# Nanobody swaps against a Deinococcus HNH protein

The target is an HNH domain-containing protein from Deinococcus.

Target sequence: MPRADNAIANQTTKAVIPKVVRMTVIQRDLQRCVHCASASSLEFDYLVPPTKGGAAVLGNLQLLCASCMRLKHQGR

Starting nanobody, numbered sequentially like the target: QVQLVETGGGLVQAGGSLRLSCAASGNISSIDIMGWFRQAPGKQRELVAAISSDGLTIYADSVKGRFTISRDNTKGSVYLQMNSLKPEDTAVYYCAATTPYGDLIDIEYWGRGTQVTVSS

Backbone model:
């Protein structure tokens, strides 16, 4: 089932961020992308990536939509 | 599979109260977070309130102090007590549920919705 494959990948990413932190970020960001206010295709974004020592905490996380996430990775 | 059924919507005057109920059936032991979303005409669907299986709750700022979410894990039911209703609360209210593999930003299960209309 295609959804099961996505669920496994999402579980790996979600397991790194504690549930209370995820729920709090969603409440703070109004369940919308902080750049464009879209409510679609949202992802958790690290301000400082884990590869650079960023922690999975409220102050280091925000919601971005897939489009804004792509722009960020392009150096925008 | 999980099926969600909302009840308790209707027409109410401003200042009034309603209690929404959502019953889950099917594989309810797989549910982690349950919640309520709403969508008014011409607006994006928005989170109203959510509650996890271990009792963590969140609320939209616009409903804090007026709405209370609660949950019966044994029955697989979630409830939304809506007090001090305002015309801007008018919307279709949807029950939502996630498994541990999902999240509130990637809802796996939706109810069909129940209309709440608050007249001034």
């Amino acid at each position: 089932m295609p959804r099961a494959d996505n669920a496994i990948a999402n579980q790996t990413t979600k397991a790194v961020i504690p549930k209370v932190v995820r729920m709090t970020v969603i409440q703070r960001d109004l369940q919308r992308c902080v750049h464009c206010a879209s409510a679609s295709s949202l992802e958790f974004d690290y301000l400082v990536p884990p590869t650079k020592g960023g922690a999975a905490v409220l102050g280091n996380l925000q919601l971005l939509c897939a489009s804004c996430m792509r722009l960020k990775h392009q150096g925008r | 599979q999980v099926q969600l059924v909302e009840t308790g919507g209707g027409l109410v005057q401003a200042g009034g109260s309603l209690r929404l109920s959502c019953a889950a059936s099917g594989n309810i032991s797989s549910i982690d977070i349950m919640g309520w979303f709403r969508q008014a005409p011409g607006k994006q669907r928005e989170l109203v309130a959510a509650i996890s299986s271990d009792g963590l709750t969140i609320y939209a700022d616009s409903v804090k102090g007026r709405f209370t979410i609660s949950r019966d894990n044994t029955k697989g039911s979630v409830y939304l007590q809506m007090n001090s209703l305002k015309p801007e609360d008018t919307a279709v209210y949807y029950c939502a549920a996630t498994t541990p593999y999902g999240d509130l930003i990637d809802i796996e299960y939706w109810g069909r919705g129940t209309q709440v209309t608050v007249s001034s």

All structures and effects on binding are computed from predicted interfaces, not measured.

## Gly102 to Asn

Gly102, in the binder's CDR3 loop, only grazes target Lys14. With Asn here, the mutant ranks higher and becomes the parent sequence. Asn102 makes a backbone hydrogen bond to Lys14, while some contacts with target Gln31 and Ala39 disappear. Replacing flexible glycine may steady the loop.

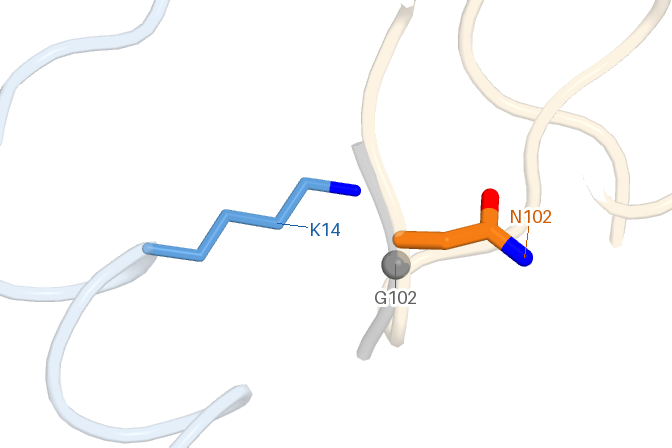
Gly102 to Asn beside target Lys14, with the old side chain gray, the new one orange and the target blue. These views use one predicted model apiece and draw its polar contacts as dashes; the description keeps to bonds found in a majority of the models.

## Tyr101 to Trp, Leu104 to Phe, Ile105 to Pro

In CDR3, Tyr101 brushes target Lys14, Leu104 rests on target Ile26, and Ile105 nestles among target Ile26, Leu42, Phe44 and Leu63. This mutant ranks far lower, with no reliable binding pose. Proline may distort the loop at that hydrophobic patch, though the larger rings could also interfere.

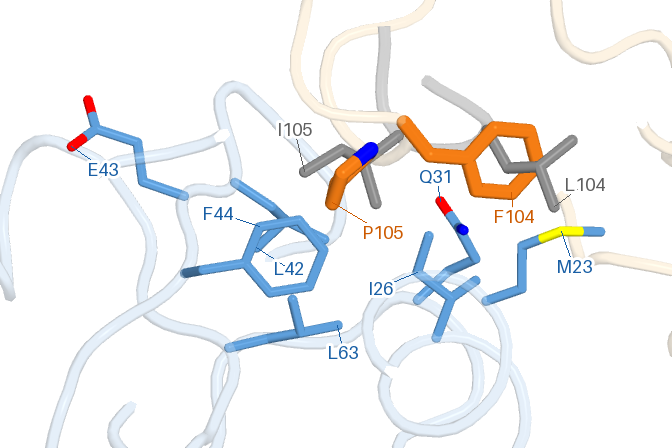
Ile105 to Pro and Leu104 to Phe, with target Ile26, Leu42, Phe44 and Leu63.

## Leu56 to Lys, Ile58 to Leu, Tyr59 to Arg

These CDR2 residues line a target helix: Leu56 touches its Val20, Ile58 its Met23 and Gln27, and Tyr59 makes a backbone hydrogen bond to Gln27. The swaps rank far lower, and the model cannot place the binder with confidence. Added positive charge plausibly suits this helix poorly, since it already carries lysine and arginine.

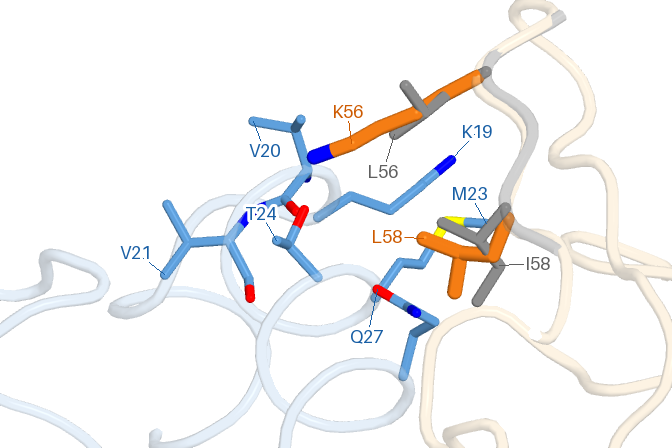
Ile58 to Leu and Leu56 to Lys, overlaid on the parent's pose near target Val20, Met23 and Gln27.

## Asp106 to Asn

Asp106, in CDR3, has no lasting contact with the target. Neutralizing it gives a lower-ranking mutant. Asn106 makes no stable contact either, but binder Leu47 loses its hold on target Gln31, which binder Phe37 and Leu104 pick up. The effect seems indirect, and the contacts leave its cause unclear.

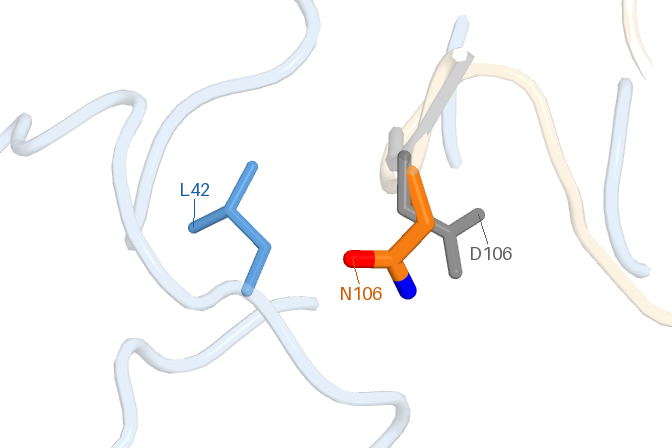
Asp106 to Asn, with target Leu42.

## Asp32 to Trp, Ile58 to Trp, Pro100 to Glu

The binder's Asp32, in CDR1, forms a salt bridge with target Lys19. Ile58 lies against target Met23 and Gln27, and Pro100 has a backbone hydrogen bond to target Lys14. The result ranks far lower and yields no trustworthy pose. A lost charge pair, crowding by tryptophan or a looser CDR3 could each contribute.

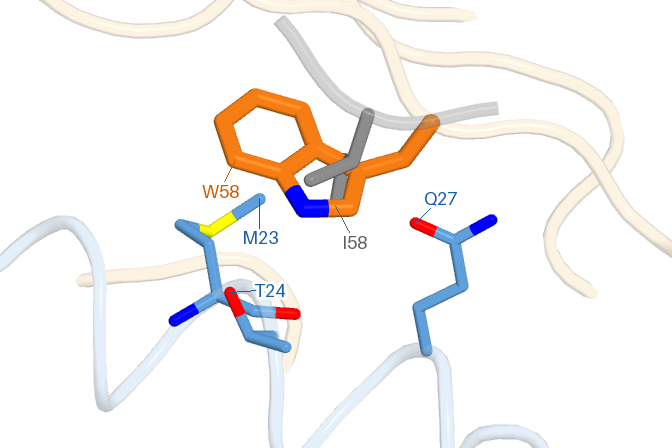
Ile58 to Trp, with target Met23, Thr24 and Gln27.

## Asp32 to Met, Asn102 to Asp, Ile105 to Tyr

Binder Asp32 pairs with target Lys19, Asn102 has its backbone bond to target Lys14, and Ile105 occupies the hydrophobic patch. Together the swaps rank far lower, leaving the binder's position uncertain. Methionine cannot form the salt bridge, and tyrosine may be too large for the patch, but neither is tested alone.

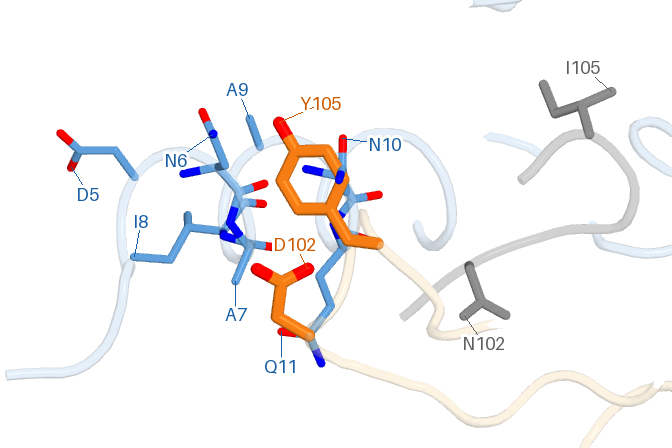
Ile105 to Tyr and Asn102 to Asp, overlaid on the parent's pose, with target Asp5 through Gln11.

## Asp54 to Tyr, Leu56 to Trp, Asp103 to Glu

In CDR2, Asp54 lightly touches target Lys19 and Leu56 contacts target Val20. In CDR3, Asp103 forms a salt bridge with target Arg22 and leans on Ile26. The mutant ranks far lower, without a dependable pose. Every replacement is larger than the original, so crowding is one possible cause.

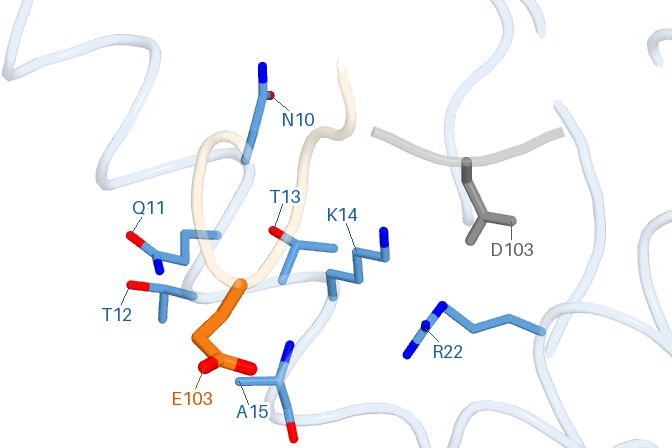
Asp103 to Glu, overlaid on the parent's pose near target Lys14 and Arg22.

## Ser52 to Ile, Leu56 to Thr, Thr99 to Asn

Ser52 of CDR2 skims target Lys19 and Met23, Leu56 meets target Val20, and Thr99 of CDR3 just reaches target Lys14. This combination ranks far lower.

Ile52 now packs against Lys19 and Met23, Thr56 keeps Val20, and Asn99 has no steady partner. Binder Asp103 gains target Phe44 and Asp106 gains a salt bridge to Lys14, while Asn102 loses its hydrogen bond. That loss may matter, but the contacts hardly explain so large a drop.

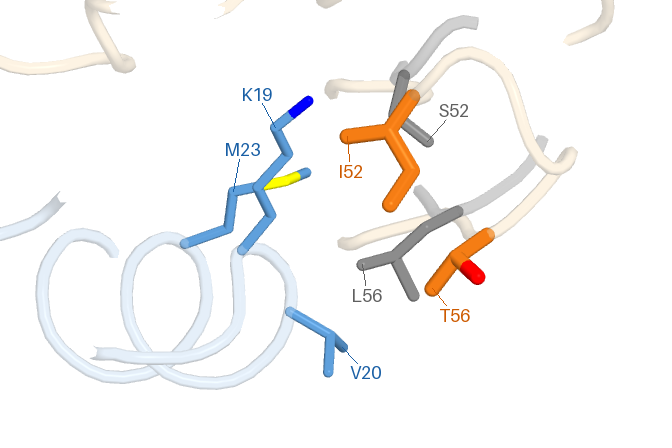
Ser52 to Ile and Leu56 to Thr, with target Lys19, Val20 and Met23.

## Asp54 to Tyr

Here Asp54, which only brushes target Lys19 in the parent sequence, changes alone. The mutant ranks far lower, and no convincing pose emerges. This swap could therefore account for the earlier triple mutant that contains it. Asp54 forms a salt bridge with Lys19 in the starting design, suggesting that its charge, its small size or both matter.

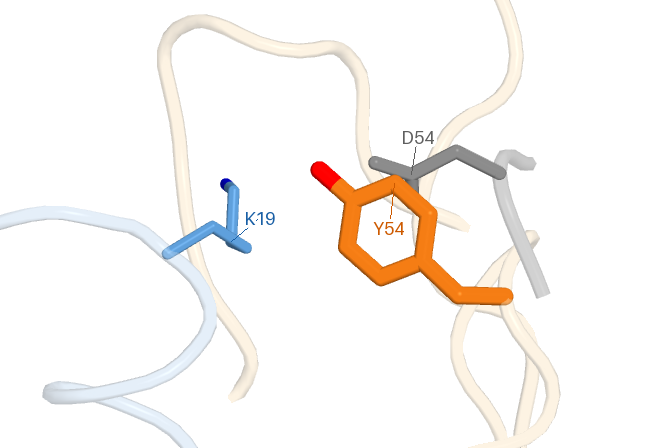
Asp54 to Tyr beside target Lys19.

## Ile58 to Thr, Tyr101 to His, Leu104 to Ile

Ile58 covers target Met23 and Gln27, Tyr101 grazes target Lys14, and Leu104 sits on target Ile26. Though chemically modest, these swaps rank far lower, with no settled pose. Threonine's hydroxyl may sit badly against Met23, but the CDR3 swaps could equally be responsible.

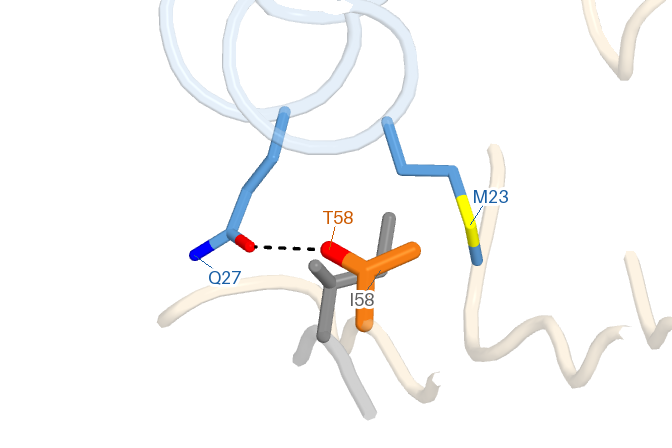
Ile58 to Thr, with target Met23 and Gln27.

## Ile33 to Trp, Tyr101 to Ser, Asn102 to Trp

Ile33, in CDR1, packs against target Lys19 and Met23. Tyr101 lightly touches target Lys14, to which Asn102 makes its backbone bond. The mutant ranks far lower and cannot be reliably placed. The two tryptophans may need more room than the interface offers.

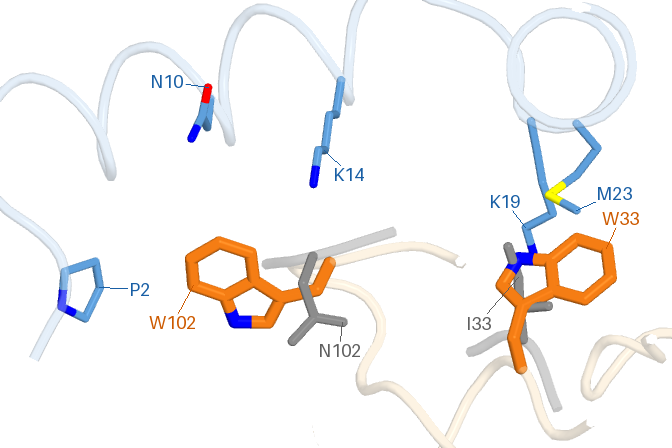
Asn102 to Trp and Ile33 to Trp, with target Lys14, Lys19 and Met23.

## Ile58 to Val, Asp106 to Asn, Glu108 to Asp

Ile58 contacts target Met23 and Gln27, whereas Asp106 and Glu108 in CDR3 have no steady partners. This mutant ranks higher, and all three swaps pass into the parent sequence.

Val58 keeps the same partners with a smaller side chain, and Asn106 and Asp108 remain uninvolved. Since Asn106 alone ranks lower, the gain probably comes from the other swaps or from the combination. The contacts do not distinguish these possibilities.

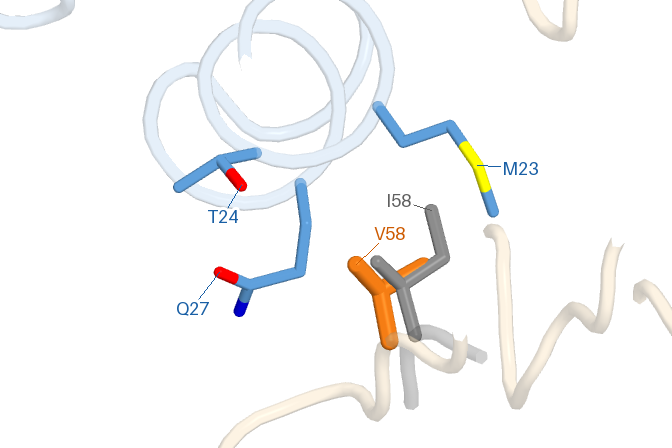
Ile58 to Val, with target Met23, Thr24 and Gln27.

## Ser52 to Asp, Leu56 to Ile, Leu104 to Asp

In the new parent sequence, Ser52 rests on target Met23, Leu56 spans target Lys19, Val20 and Met23, and Leu104 touches target Ile26. The swaps rank far lower.

The binder adopts a different pose: Asp52 meets target Val20, Ile56 meets Pro18 and Val20, and Asp104 barely reaches Arg3. Placing charges against nonpolar Met23 and Ile26 probably disfavors the original arrangement.

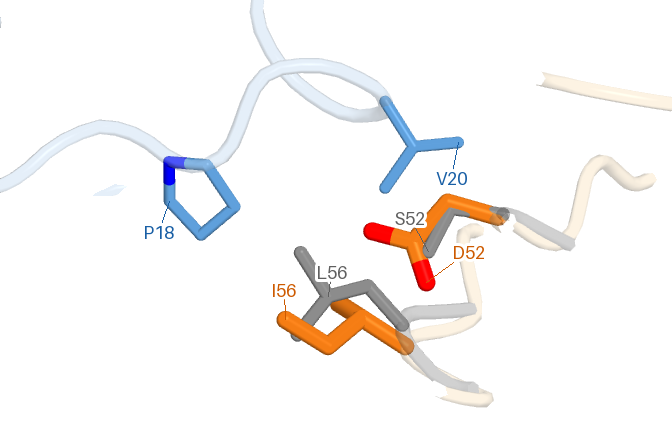
Leu56 to Ile and Ser52 to Asp near target Pro18 and Val20, with the parent overlaid on the mutant's pose.

## Ala50 to Thr, Ser52 to Asp, Val58 to Met

These CDR2 residues surround target Met23: Ala50 grazes it, Ser52 packs against it, and Val58 touches both it and Gln27. The mutant ranks far lower, with its pose unresolved. Asp52 is shared with the preceding mutant, which casts suspicion on a charge here, although the other swaps also add bulk.

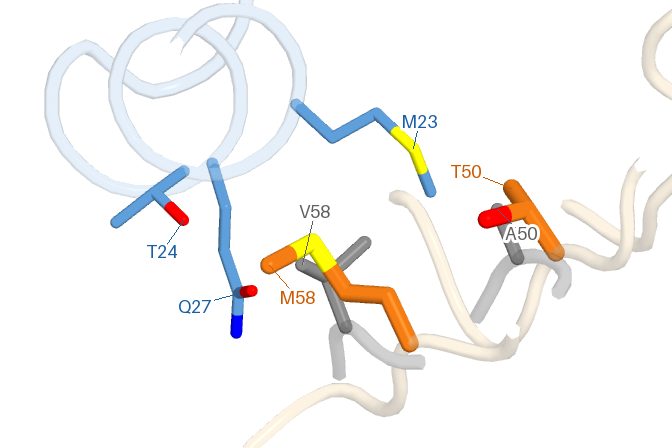
Val58 to Met and Ala50 to Thr, with target Met23, Thr24 and Gln27.

## Ala50 to Ser, Tyr101 to Leu, Leu104 to Met

Ala50 skims target Met23. Tyr101 now lies against target Gln11 and makes a backbone hydrogen bond to Lys14, while Leu104 contacts target Ile26. Ranking higher, this mutant becomes the parent sequence.

Ser50 still just reaches Met23, Leu101 keeps the backbone bond but gives up Gln11, and Met104 lightly touches Ile26 and Gln31. Elsewhere, binder Leu47 gains a backbone hydrogen bond to target Gln27, Val58 reaches target Thr24, and Asp103 meets target Phe44. The binder may be seating more closely, though no single swap can be credited.

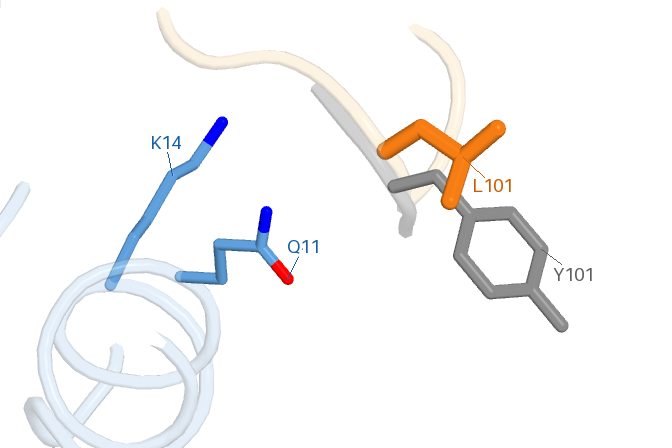
Tyr101 to Leu, with target Gln11 and Lys14.

## Ser52 to Lys, Asn102 to Lys, Asp103 to Val

Ser52 touches target Met23, and Asn102 now only grazes target Lys14. Asp103 forms salt bridges with target Lys14 and Arg22 and packs against Arg22, Ile26 and Phe44. This mutant ranks far lower and has no credible pose. Removing that acid while adding lysines probably turns attraction into repulsion.

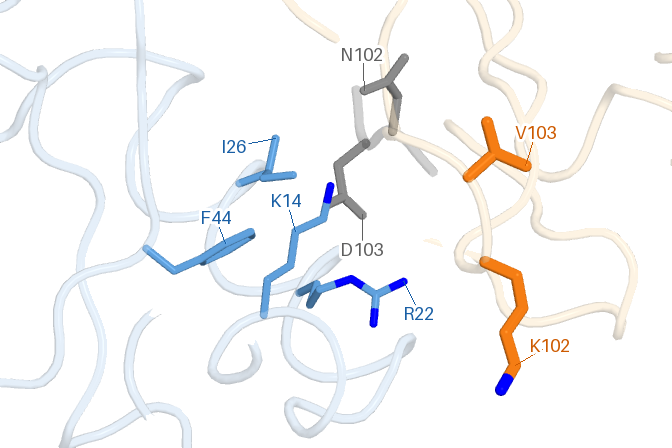
Asp103 to Val and Asn102 to Lys, overlaid on the parent's pose near target Lys14, Arg22, Ile26 and Phe44.

## Val58 to Ile, Leu101 to Asp, Met104 to Leu

Val58 lies against target Met23, Thr24 and Gln27, Leu101 has its backbone bond to target Lys14, and Met104 brushes target Ile26 and Gln31. The mutant ranks lower, so the parent sequence stays. Each replacement keeps the same contacts, which leaves the decline unexplained.

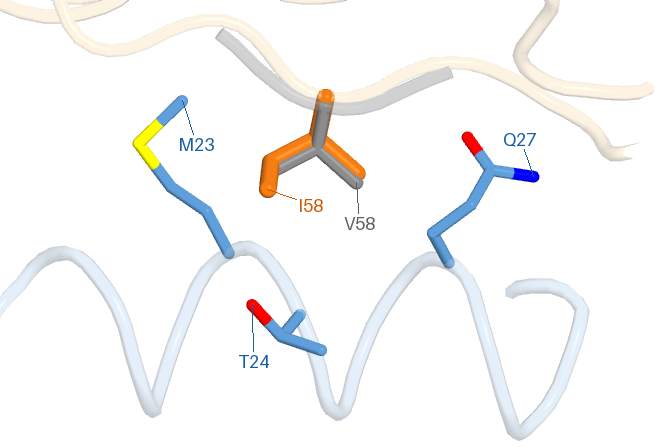
Val58 to Ile, with target Met23, Thr24 and Gln27.

## The resulting design

The best design carries Ser50, Val58, Leu101, Asn102, Met104, Asn106 and Asp108. It ranks far higher than the start, and its interface is predicted with confidence.

Final sequence: QVQLVETGGGLVQAGGSLRLSCAASGNISSIDIMGWFRQAPGKQRELVASISSDGLTVYADSVKGRFTISRDNTKGSVYLQMNSLKPEDTAVYYCAATTPLNDMINIDYWGRGTQVTVSS

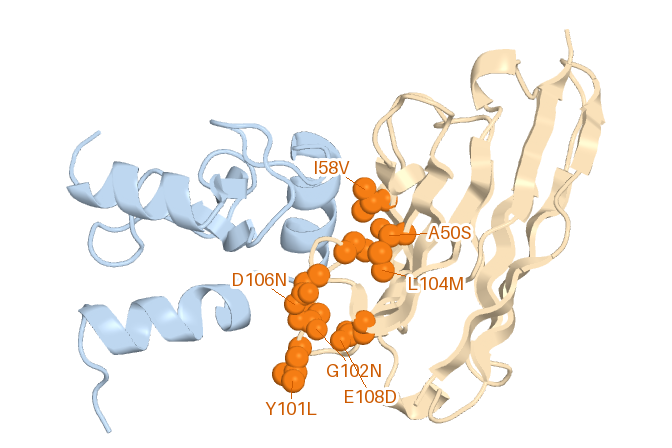
The final complex, with the target pale blue, the binder pale orange and the changed side chains as orange spheres.

## What this target wants

The predictions favor short acidic side chains facing the target's positive charges: binder Asp32 and Asp54 at Lys19, and Asp103 at Lys14 and Arg22. They also favor aliphatic packing. Binder Ile33, Leu56 and Val58, helped by the small Ser52, cover the helix around target Met23, while Ile105 sits among target Ile26, Gln31, Leu42 and Leu63.

Backbone hydrogen bonds complete the modelled interface, joining binder Leu101 to target Lys14, framework Leu47 to target Gln27 and Gln31, and framework Arg45 to target Arg32.

The predictions disfavor bulky aromatic replacements, added positive charge near the target's basic residues, a charge at binder position 52, and loss of the interface aspartates. Only Asp54 to Tyr is isolated among these, so the other warnings are inferences from combined swaps.